# Fitting a nanobody to a LytTR-type domain

A single tryptophan stands out on the surface of our target, an HTH LytTR-type domain-containing protein from Flavobacteriaceae. It sits on a strand, in a site where leucines mix with charged and polar residues. The binder is a nanobody, whose framework carries the loops CDR1, CDR2 and CDR3.

Target sequence: MTISGKNKSETLKIFESDFVFAKAQQNYVDVYYKTEIGIEQKTFRNTLSNIMKQLPKAWQVHRSYLVNLDYLTSLEGNARKRFMRISETEETIPISQVYYEALHKRLSN

Starting nanobody: QVQLVESGGGLVQAGGSLRLSCAASGYIGDVALFGWFRQAPGKEREGVAAMFRASGVALYADSVKGRFTISRDKGKNTVYLQMDSLKPEDTATYYCAALSVYNGNISPDHWGQGTQVTVSS

Predicted complex (target, then binder):
């Protein structure tokens, strides 16, 4: 698959399975992906919404985070603060209450 | 596309146990979660338990936590719901569902036909 910013010279060509997670900040999105040497990161000028359309396996867990569920290893925390761990990194990814409740609402509806 | 077939429903006394099975066939690579849902007469369908396909991480509704266990077999084409300490309130048609990611959201997009569970007092 190909991920691009609003600047057409900014592109990344990876397999869907290589996408790990993305983090938005202001007008940029940092995309983290797997390579032969580990996790690498590329920054795009774009919105999280537009990047999300280019990432078919991305679940939005936070207003600023997209995650590939294939890398999920655990869901942790409590009702007030939830986060996930993913494989390939020791970093934790926050799950906002709104998105966690949306998932449970889909399961309860 | 994926196809889902439930089995294992039946009549059981309160306090008893049942094990539901969901056989998945076809392409499951786009499935984010397998889920168990239930619907009693006159009530809305509700989620009971779900399992992330890749990781096996499980989620449960509060009403069944500690009594029900979602699992899968080797080969991962069959998903189970072990239901222990059954109560009359658990009486419902139980459905297996495949949930997929679309536009950042997870939602059910394939359903089985359902299997009846009846818990008598």
């Amino acid at each position: 698959m190909t991920i691009s910013g609003k600047n057409k010279s900014e592109t990344l060509k990876i397999f869907e399975s290589d996408f790990v997670f993305a983090k938005a900040q202001q007008n940029y999105v940092d995309v983290y992906y797997k390579t032969e040497i580990g996790i690498e990161q590329k920054t795009f000028r774009n919105t999280l919404s537009n990047i999300m359309k280019q990432l078919p396996k991305a679940w939005q867990v936070h207003r600023s985070y997209l995650v590939n569920l294939d890398y999920l290893t655990s869901l942790e925390g409590n009702a007030r603060k939830r986060f996930m761990r993913i494989s390939e990194t020791e970093e934790t990814i926050p799950i906002s209450q709104v998105y966690y409740e949306a998932l449970h609402k889909r399961l309860s509806n | 596309q994926v196809q889902l077939v439930e089995s294992g429903g039946g009549l059981v006394q309160a306090g008893g146990s049942l094990r539901l099975s969901c056989a998945a066939s076809g392409y499951i690579g786009d499935v984010a979660l397998f889920g168990w849902f239930r619907q009693a007469p006159g009530k809305e369908r509700e989620g009971v338990a779900a399992m992330f396909r890749a990781s096996g991480v499980a989620l449960y509704a509060d009403s069944v936590k500690g009594r029900f266990t979602i699992s899968r077999d080797k080969g991962k084409n069959t998903v189970y719901l072990q239901m222990d300490s059954l109560k009359p309130e658990d009486t419902a048609t139980y459905y297996c569902a495949a949930l997929s990611v679309y536009n950042g959201n997870i939602s059910p997009d394939h359903w089985g036909q359902g299997t009846q569970v009846t818990v008598s007092s």

All structures and outcomes here are computed predictions, plausible but not checked by measurement. Numbering is sequential along each chain and follows no antibody scheme. Each variant is made from the running best and compared with it.

## 1. A32L

The CDR1 mutation A32L is computed to be strongly unfavorable. Binder Ala32 only grazes target Leu69, so a longer hydrophobic side chain might seem a natural fit. Yet with leucine the complex cannot be modelled reliably, and the contacts do not show why.

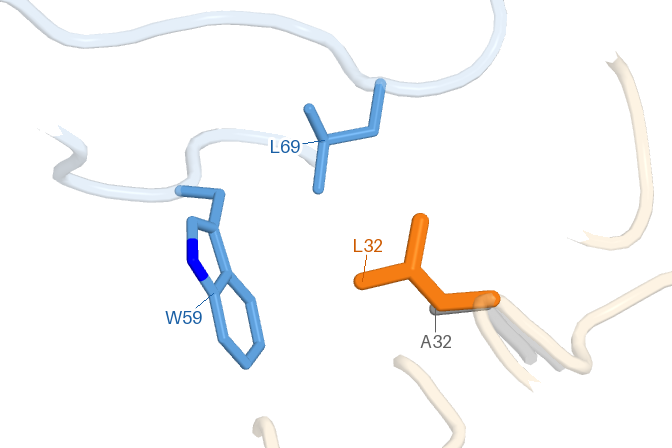
A32L beside target Trp59 and Leu69, with the old side chain gray, the new one orange and target residues blue. Here and below, any dashes link polar atoms that lie close in one sampled model; the discussion ignores those that don't recur across predictions.

## 2. G104W

With G104W in CDR3, predicted binding is greatly reduced. Binder Gly104 forms a backbone-to-backbone hydrogen bond with target Gln60, whereas the variant has no dependable placement. Such a close approach of main chains may leave no room for an indole ring.

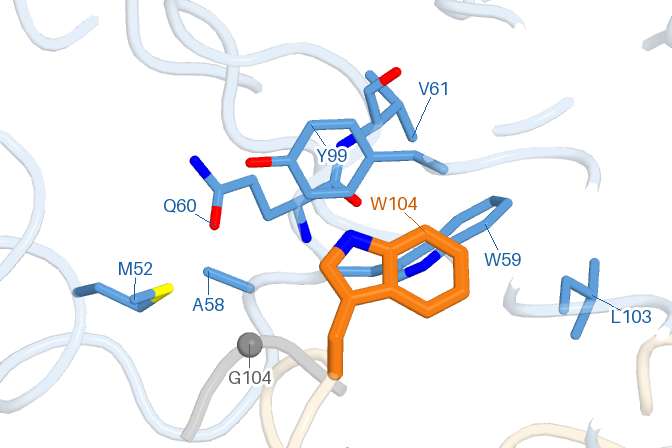
G104W laid onto the earlier design's pose, near target Trp59, Gln60 and Val61.

## 3. L99I

The CDR3 variant L99I ranks lower. Both leucine and isoleucine make only marginal contact with target Leu107, so the contacts leave the difference unexplained.

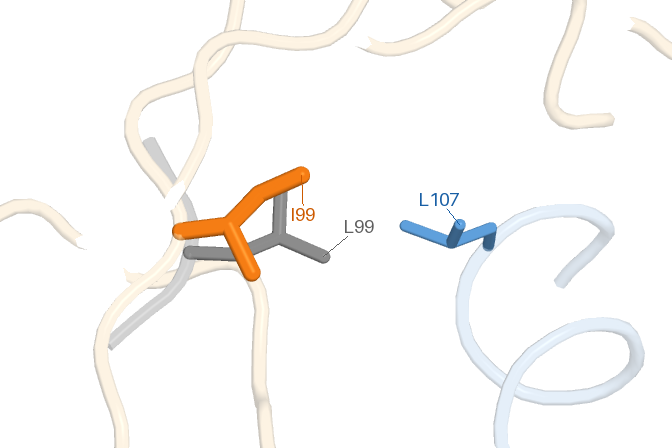
L99I beside target Leu107.

## 4. S55N

S55N, in CDR2, is disfavored by the calculation. Binder Ser55 brushes target Leu72, and with asparagine the nanobody's position becomes uncertain. A small side chain may be easier to accommodate here.

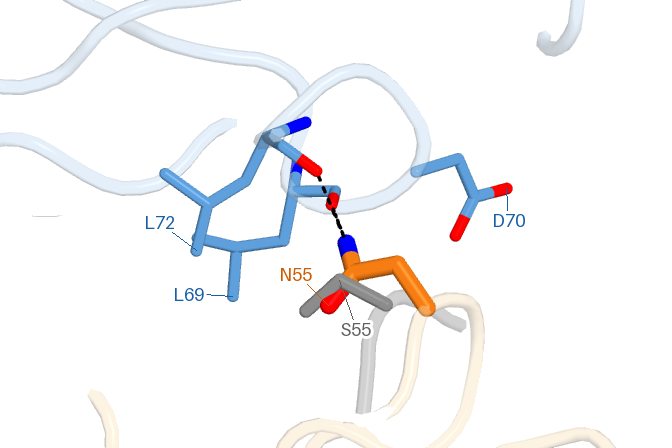
S55N with target Leu69, Asp70 and Leu72.

## 5. A32I, S55L and N103R

Combining A32I, S55L and N103R, one in each CDR, is predicted to be highly deleterious. The original residues lie at the fringe of contact: Ala32 by target Leu69, Ser55 by target Leu72, and Asn103 by target Met52 and Lys53. The variant yields no trustworthy complex, and no single mutation can be blamed.

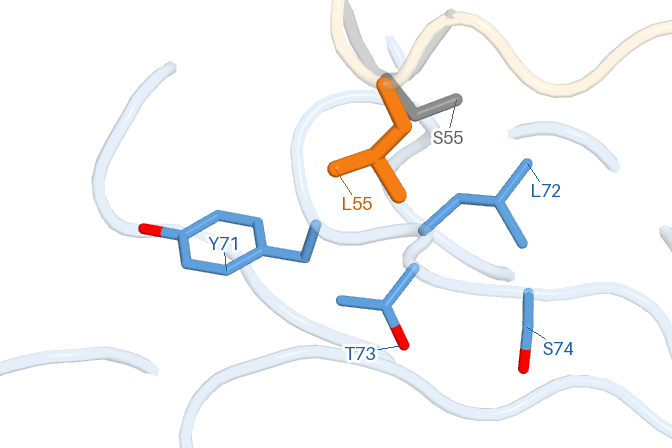
S55L laid onto the earlier design's pose, near target Tyr71, Leu72, Thr73 and Ser74.

## 6. S55T, V101L and I106V

The variant with S55T in CDR2 and V101L and I106V in CDR3 ranks far lower. Beforehand, binder Val101 and Ile106 both rest against target Trp59, Ile106 also meets target Leu103, and Ser55 skims target Leu72. Each mutation adds or removes just one carbon, yet together they leave the binding geometry unresolved.

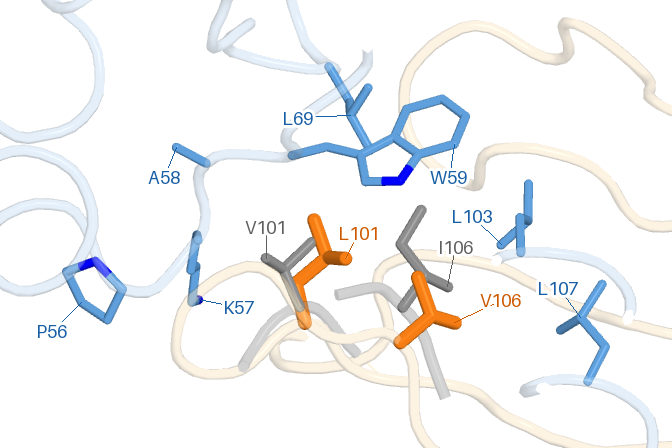
V101L and I106V with target residues including Trp59, Leu103 and Leu107.

## 7. F52L, A54Y and G104W

F52L and A54Y in CDR2, together with G104W, are computed to be very unfavorable. Binder Phe52 nestles among target Trp59, Leu69, Leu72 and Leu75, Ala54 lies against target Asp70, and Gly104 hydrogen-bonds to target Gln60. No credible arrangement replaces these contacts. G104W is damaging alone and could account for the result, so we learn little about its companions.

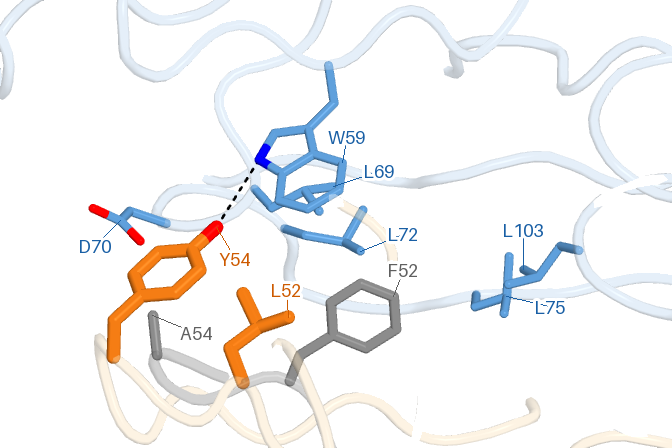
F52L and A54Y with target residues including Trp59, Leu69, Asp70 and Leu72.

## 8. G104Y

G104Y is strongly disfavored by the calculation. Like tryptophan, tyrosine leaves the nanobody without a reliable position, where glycine allows the backbone bond to target Gln60. Either ring may be too bulky, or the loop may need a conformation that glycine adopts most easily. The starting design is still the running best.

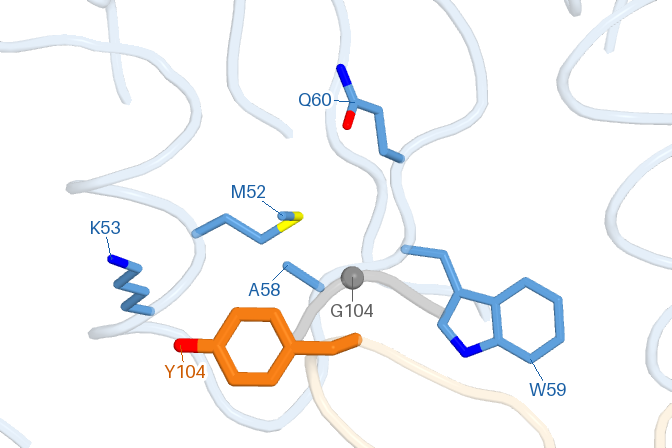
G104Y with target Met52, Lys53, Ala58, Trp59 and Gln60.

## 9. A32L, A54R and N103Y

With A32L, A54R and N103Y together, predicted binding is improved, and all three are carried forward. Binder Leu32 now presses against target Leu69 and Asp70. Arg54 keeps alanine's contact with target Asp70; the charges are complementary, although no salt bridge is modelled. Tyr103 replaces asparagine's glancing contacts by lying along target Lys53, Gln54, Leu55 and Pro56, with a backbone-to-backbone hydrogen bond to that proline. Aromatic rings generally pair well with proline and the hydrocarbon part of lysine.

The wider interface shifts too. Binder Leu33 gains contact with target Leu107, and framework Gly47 forms a main-chain hydrogen bond with target Ser108. Binder Phe52 loses target Trp59 and Leu75, and binder Val101 also loses that tryptophan. No one mutation can take the credit. Notice that A32L, so costly alone, belongs to a favorable combination.

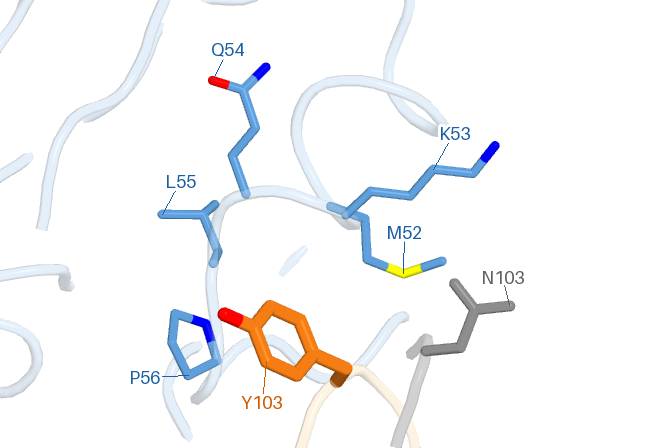
N103Y along target Met52, Lys53, Gln54, Leu55 and Pro56.

## 10. V101L

V101L is predicted to be beneficial and joins the running best. In CDR3, Val101 leans on target Lys57; leucine keeps that contact and also reaches target Trp59. Its extra length probably brings hydrophobic surface back against the indole ring.

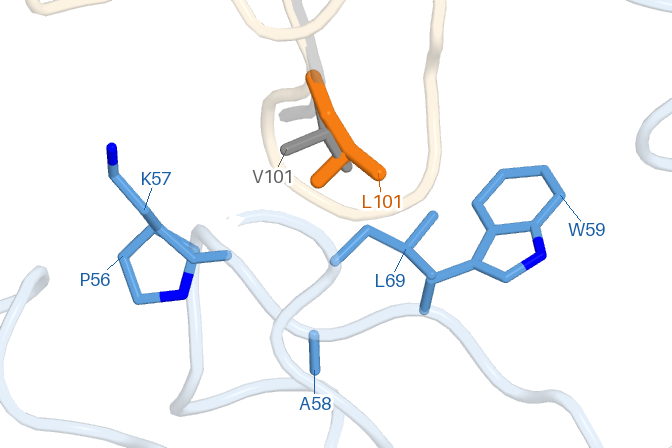
V101L with target Pro56, Lys57, Ala58, Trp59 and Leu69.

## 11. L101S

The L101S variant ranks much lower. Where leucine sits against target Lys57 and Trp59, serine only grazes target Pro56 and Lys57. Short and polar, it seems unable to cover the tryptophan.

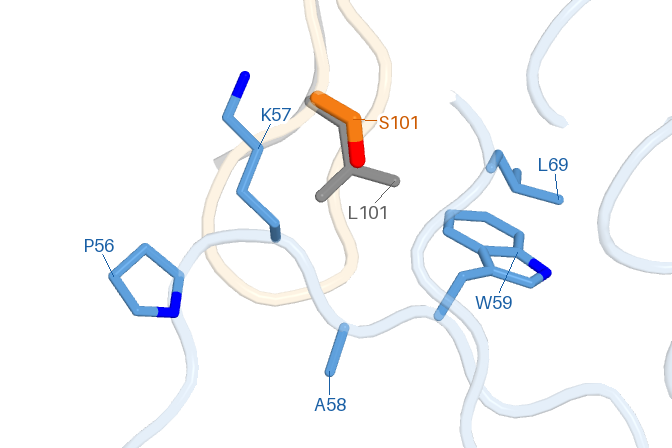
L101S with target Pro56, Lys57, Ala58, Trp59 and Leu69.

## 12. I106S

Predicted binding is sharply reduced by I106S. Binder Ile106 is the other CDR3 side chain resting on target Trp59, and with serine the complex is poorly defined. The likely cause is again a loss of nonpolar contact with the ring.

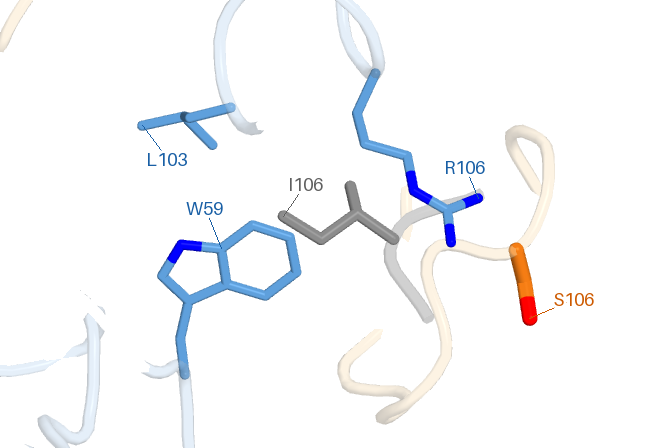
I106S laid onto the earlier design's pose, near target Trp59, Leu103 and Arg106.

## 13. S55D

S55D is computed to be strongly unfavorable. In the running best, Ser55 sits against target Thr73, while the aspartate variant cannot be placed with confidence. Charge may contribute, but neutral asparagine is also disfavored in the starting design, so size or shape is the simpler inference.

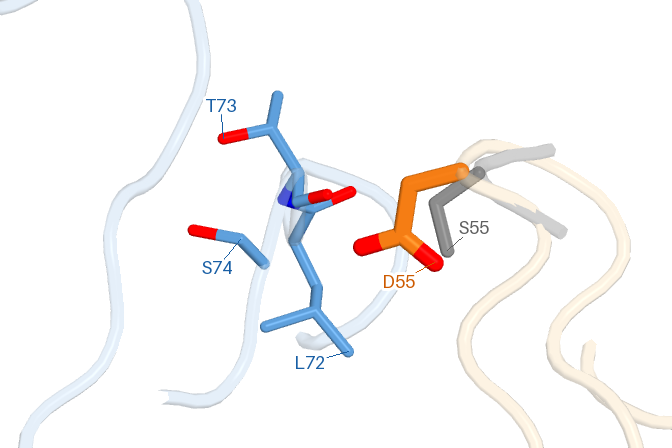
S55D laid onto the earlier design's pose, near target Leu72, Thr73 and Ser74.

## 14. L99I

Made on the current running best, L99I is favored by the calculation and is kept. Leucine scarcely reaches target Leu107, whereas isoleucine now settles against it. Binder Ala50 and Leu59 give up their contacts with that residue, and the backbone of binder Gly104 gains a hydrogen bond to target Arg106.

The same mutation ranks lower in variant 3. Presumably the intervening mutations have shifted the interface enough for isoleucine's shape to become useful.

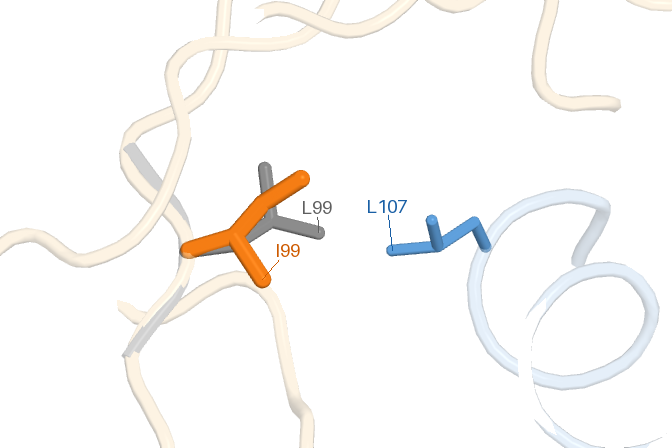
L99I beside target Leu107.

## 15. F52D, R54Y and L101G

Together, F52D, R54Y and L101G are predicted to be severely deleterious. They replace the binder's phenyl ring on target Leu69 and Leu72, its arginine on target Asp70, and its leucine on target Lys57 and Trp59. No reliable complex emerges. Stripping hydrophobic side chains from both CDR2 and CDR3 is a plausible cause, though the effects cannot be separated.

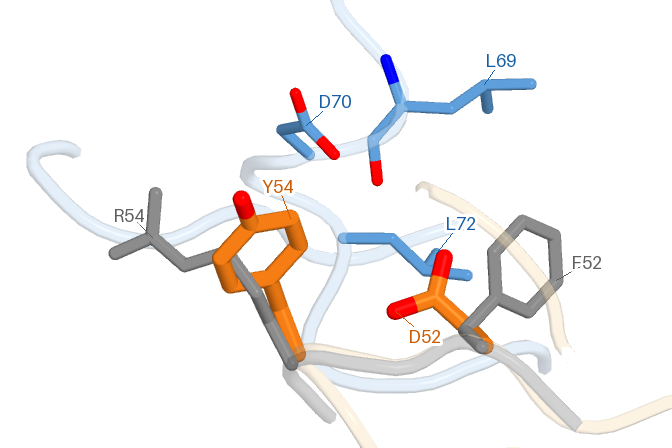
F52D and R54Y laid onto the earlier design's pose, near target Leu69, Asp70 and Leu72.

## 16. L32I

The calculation heavily disfavors L32I. In CDR1, Leu32 fits against target Leu69 and Asp70, but isoleucine makes only slight contact with either. The isomers are equal in size, so shape probably matters: isoleucine branches nearer the backbone and may put less bulk where the target is.

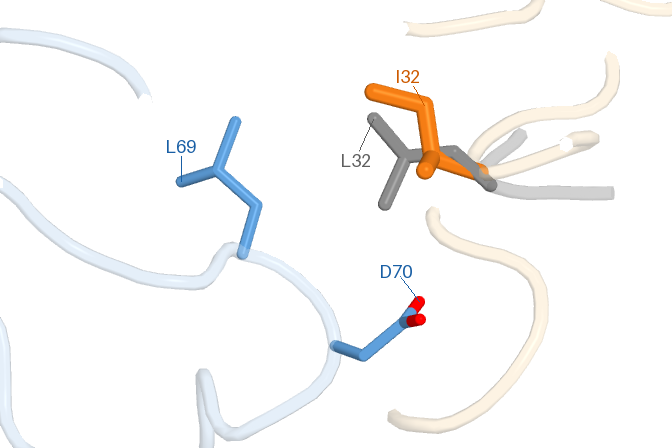
L32I with target Leu69 and Asp70.

## 17. F52H

F52H leaves predicted binding essentially unchanged, and the running best keeps phenylalanine. Histidine preserves the contact with target Leu72 and trades packing against target Leu69 for a hydrogen bond to its backbone. Binder Ser55, Val57 and Leu59 pick up contacts with target Thr73, Ser74 and Tyr100, respectively. These gains may simply offset the smaller, more polar ring.

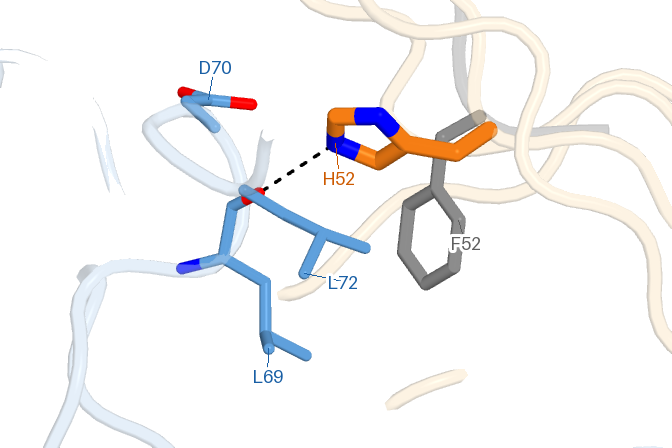
F52H with target Leu69, Asp70 and Leu72.

## 18. F52Y

The F52Y variant ranks far lower. Phenylalanine lies against target Leu69 and Leu72, but adding a hydroxyl makes the docking uncertain. Since histidine is tolerated, polarity alone is an unlikely explanation; the tip of the ring may have no room to spare.

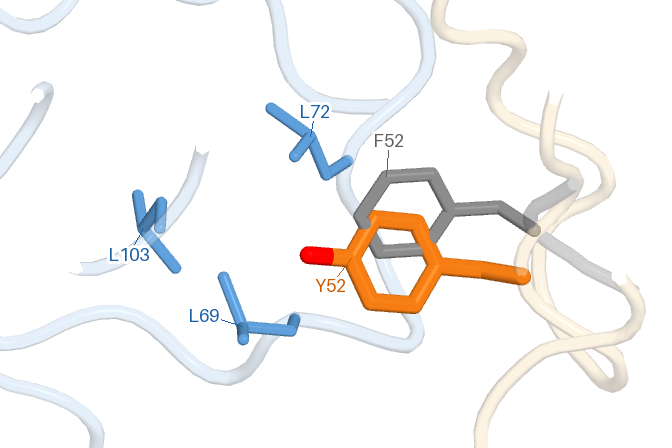
F52Y with target Leu69, Leu72 and Leu103.

## 19. L101I

L101I is predicted to be about neutral and is not kept. Isoleucine meets target Lys57 and Trp59 just as leucine does, and binder Tyr103 gains a contact with target Gln54 to no clear benefit. Unlike position 32, this position accepts either isomer.

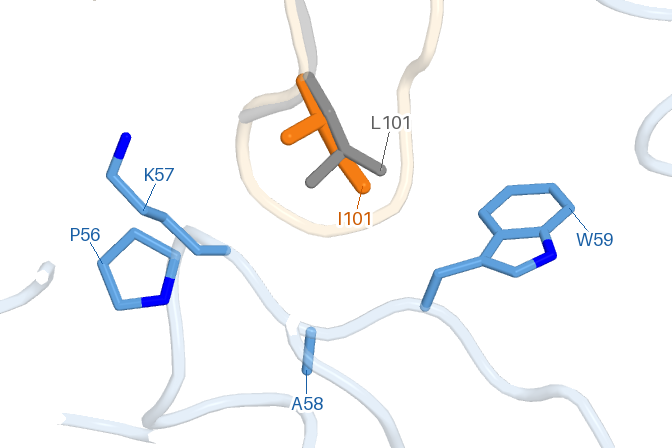
L101I with target Pro56, Lys57, Ala58 and Trp59.

## The resulting design

The overall best is variant 14, which carries A32L, A54R, L99I, V101L and N103Y. It ranks far higher than the start, and its interface is predicted with confidence.

Final sequence: QVQLVESGGGLVQAGGSLRLSCAASGYIGDVLLFGWFRQAPGKEREGVAAMFRRSGVALYADSVKGRFTISRDKGKNTVYLQMDSLKPEDTATYYCAAISLYYGNISPDHWGQGTQVTVSS

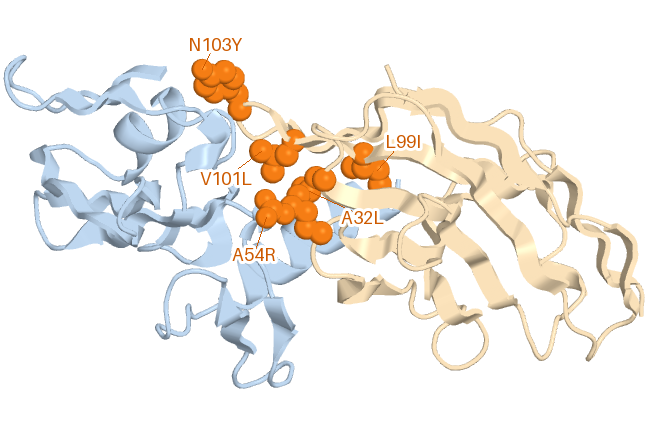
The whole final complex, with the target pale blue, the binder pale orange and side chains that differ from the start as orange spheres.

## What this target wants from a binder

The predictions favor well-fitted hydrophobic side chains on three patches. Target Trp59 is best covered by leucine or isoleucine at binder position 101, together with binder Ile106. The target stretch from Leu69 to Leu75 takes binder Leu32, Val57 and a compact ring at 52, either phenylalanine or histidine. Target Leu107 is met by binder Leu33 and Ile99, while binder Leu59 rests on nearby target His104.

Around these patches, the favored design lays binder Tyr102 and Tyr103 against target Pro56, and binder Arg54 against target Asp70, although their individual benefits are not isolated. The backbones of binder Gly47, Tyr103 and Gly104 add hydrogen bonds to target Ser108, Pro56 and Arg106, respectively.

In the binder, the predictions argue against serine at 101 or 106, tyrosine at 52, isoleucine at 32, asparagine or aspartate at 55 and, at least in the starting design, large aromatics at 104. Some preferences depend on context: Leu32 and Ile99 are each disfavored when placed alone in the starting nanobody, yet both belong to the highest-ranked design.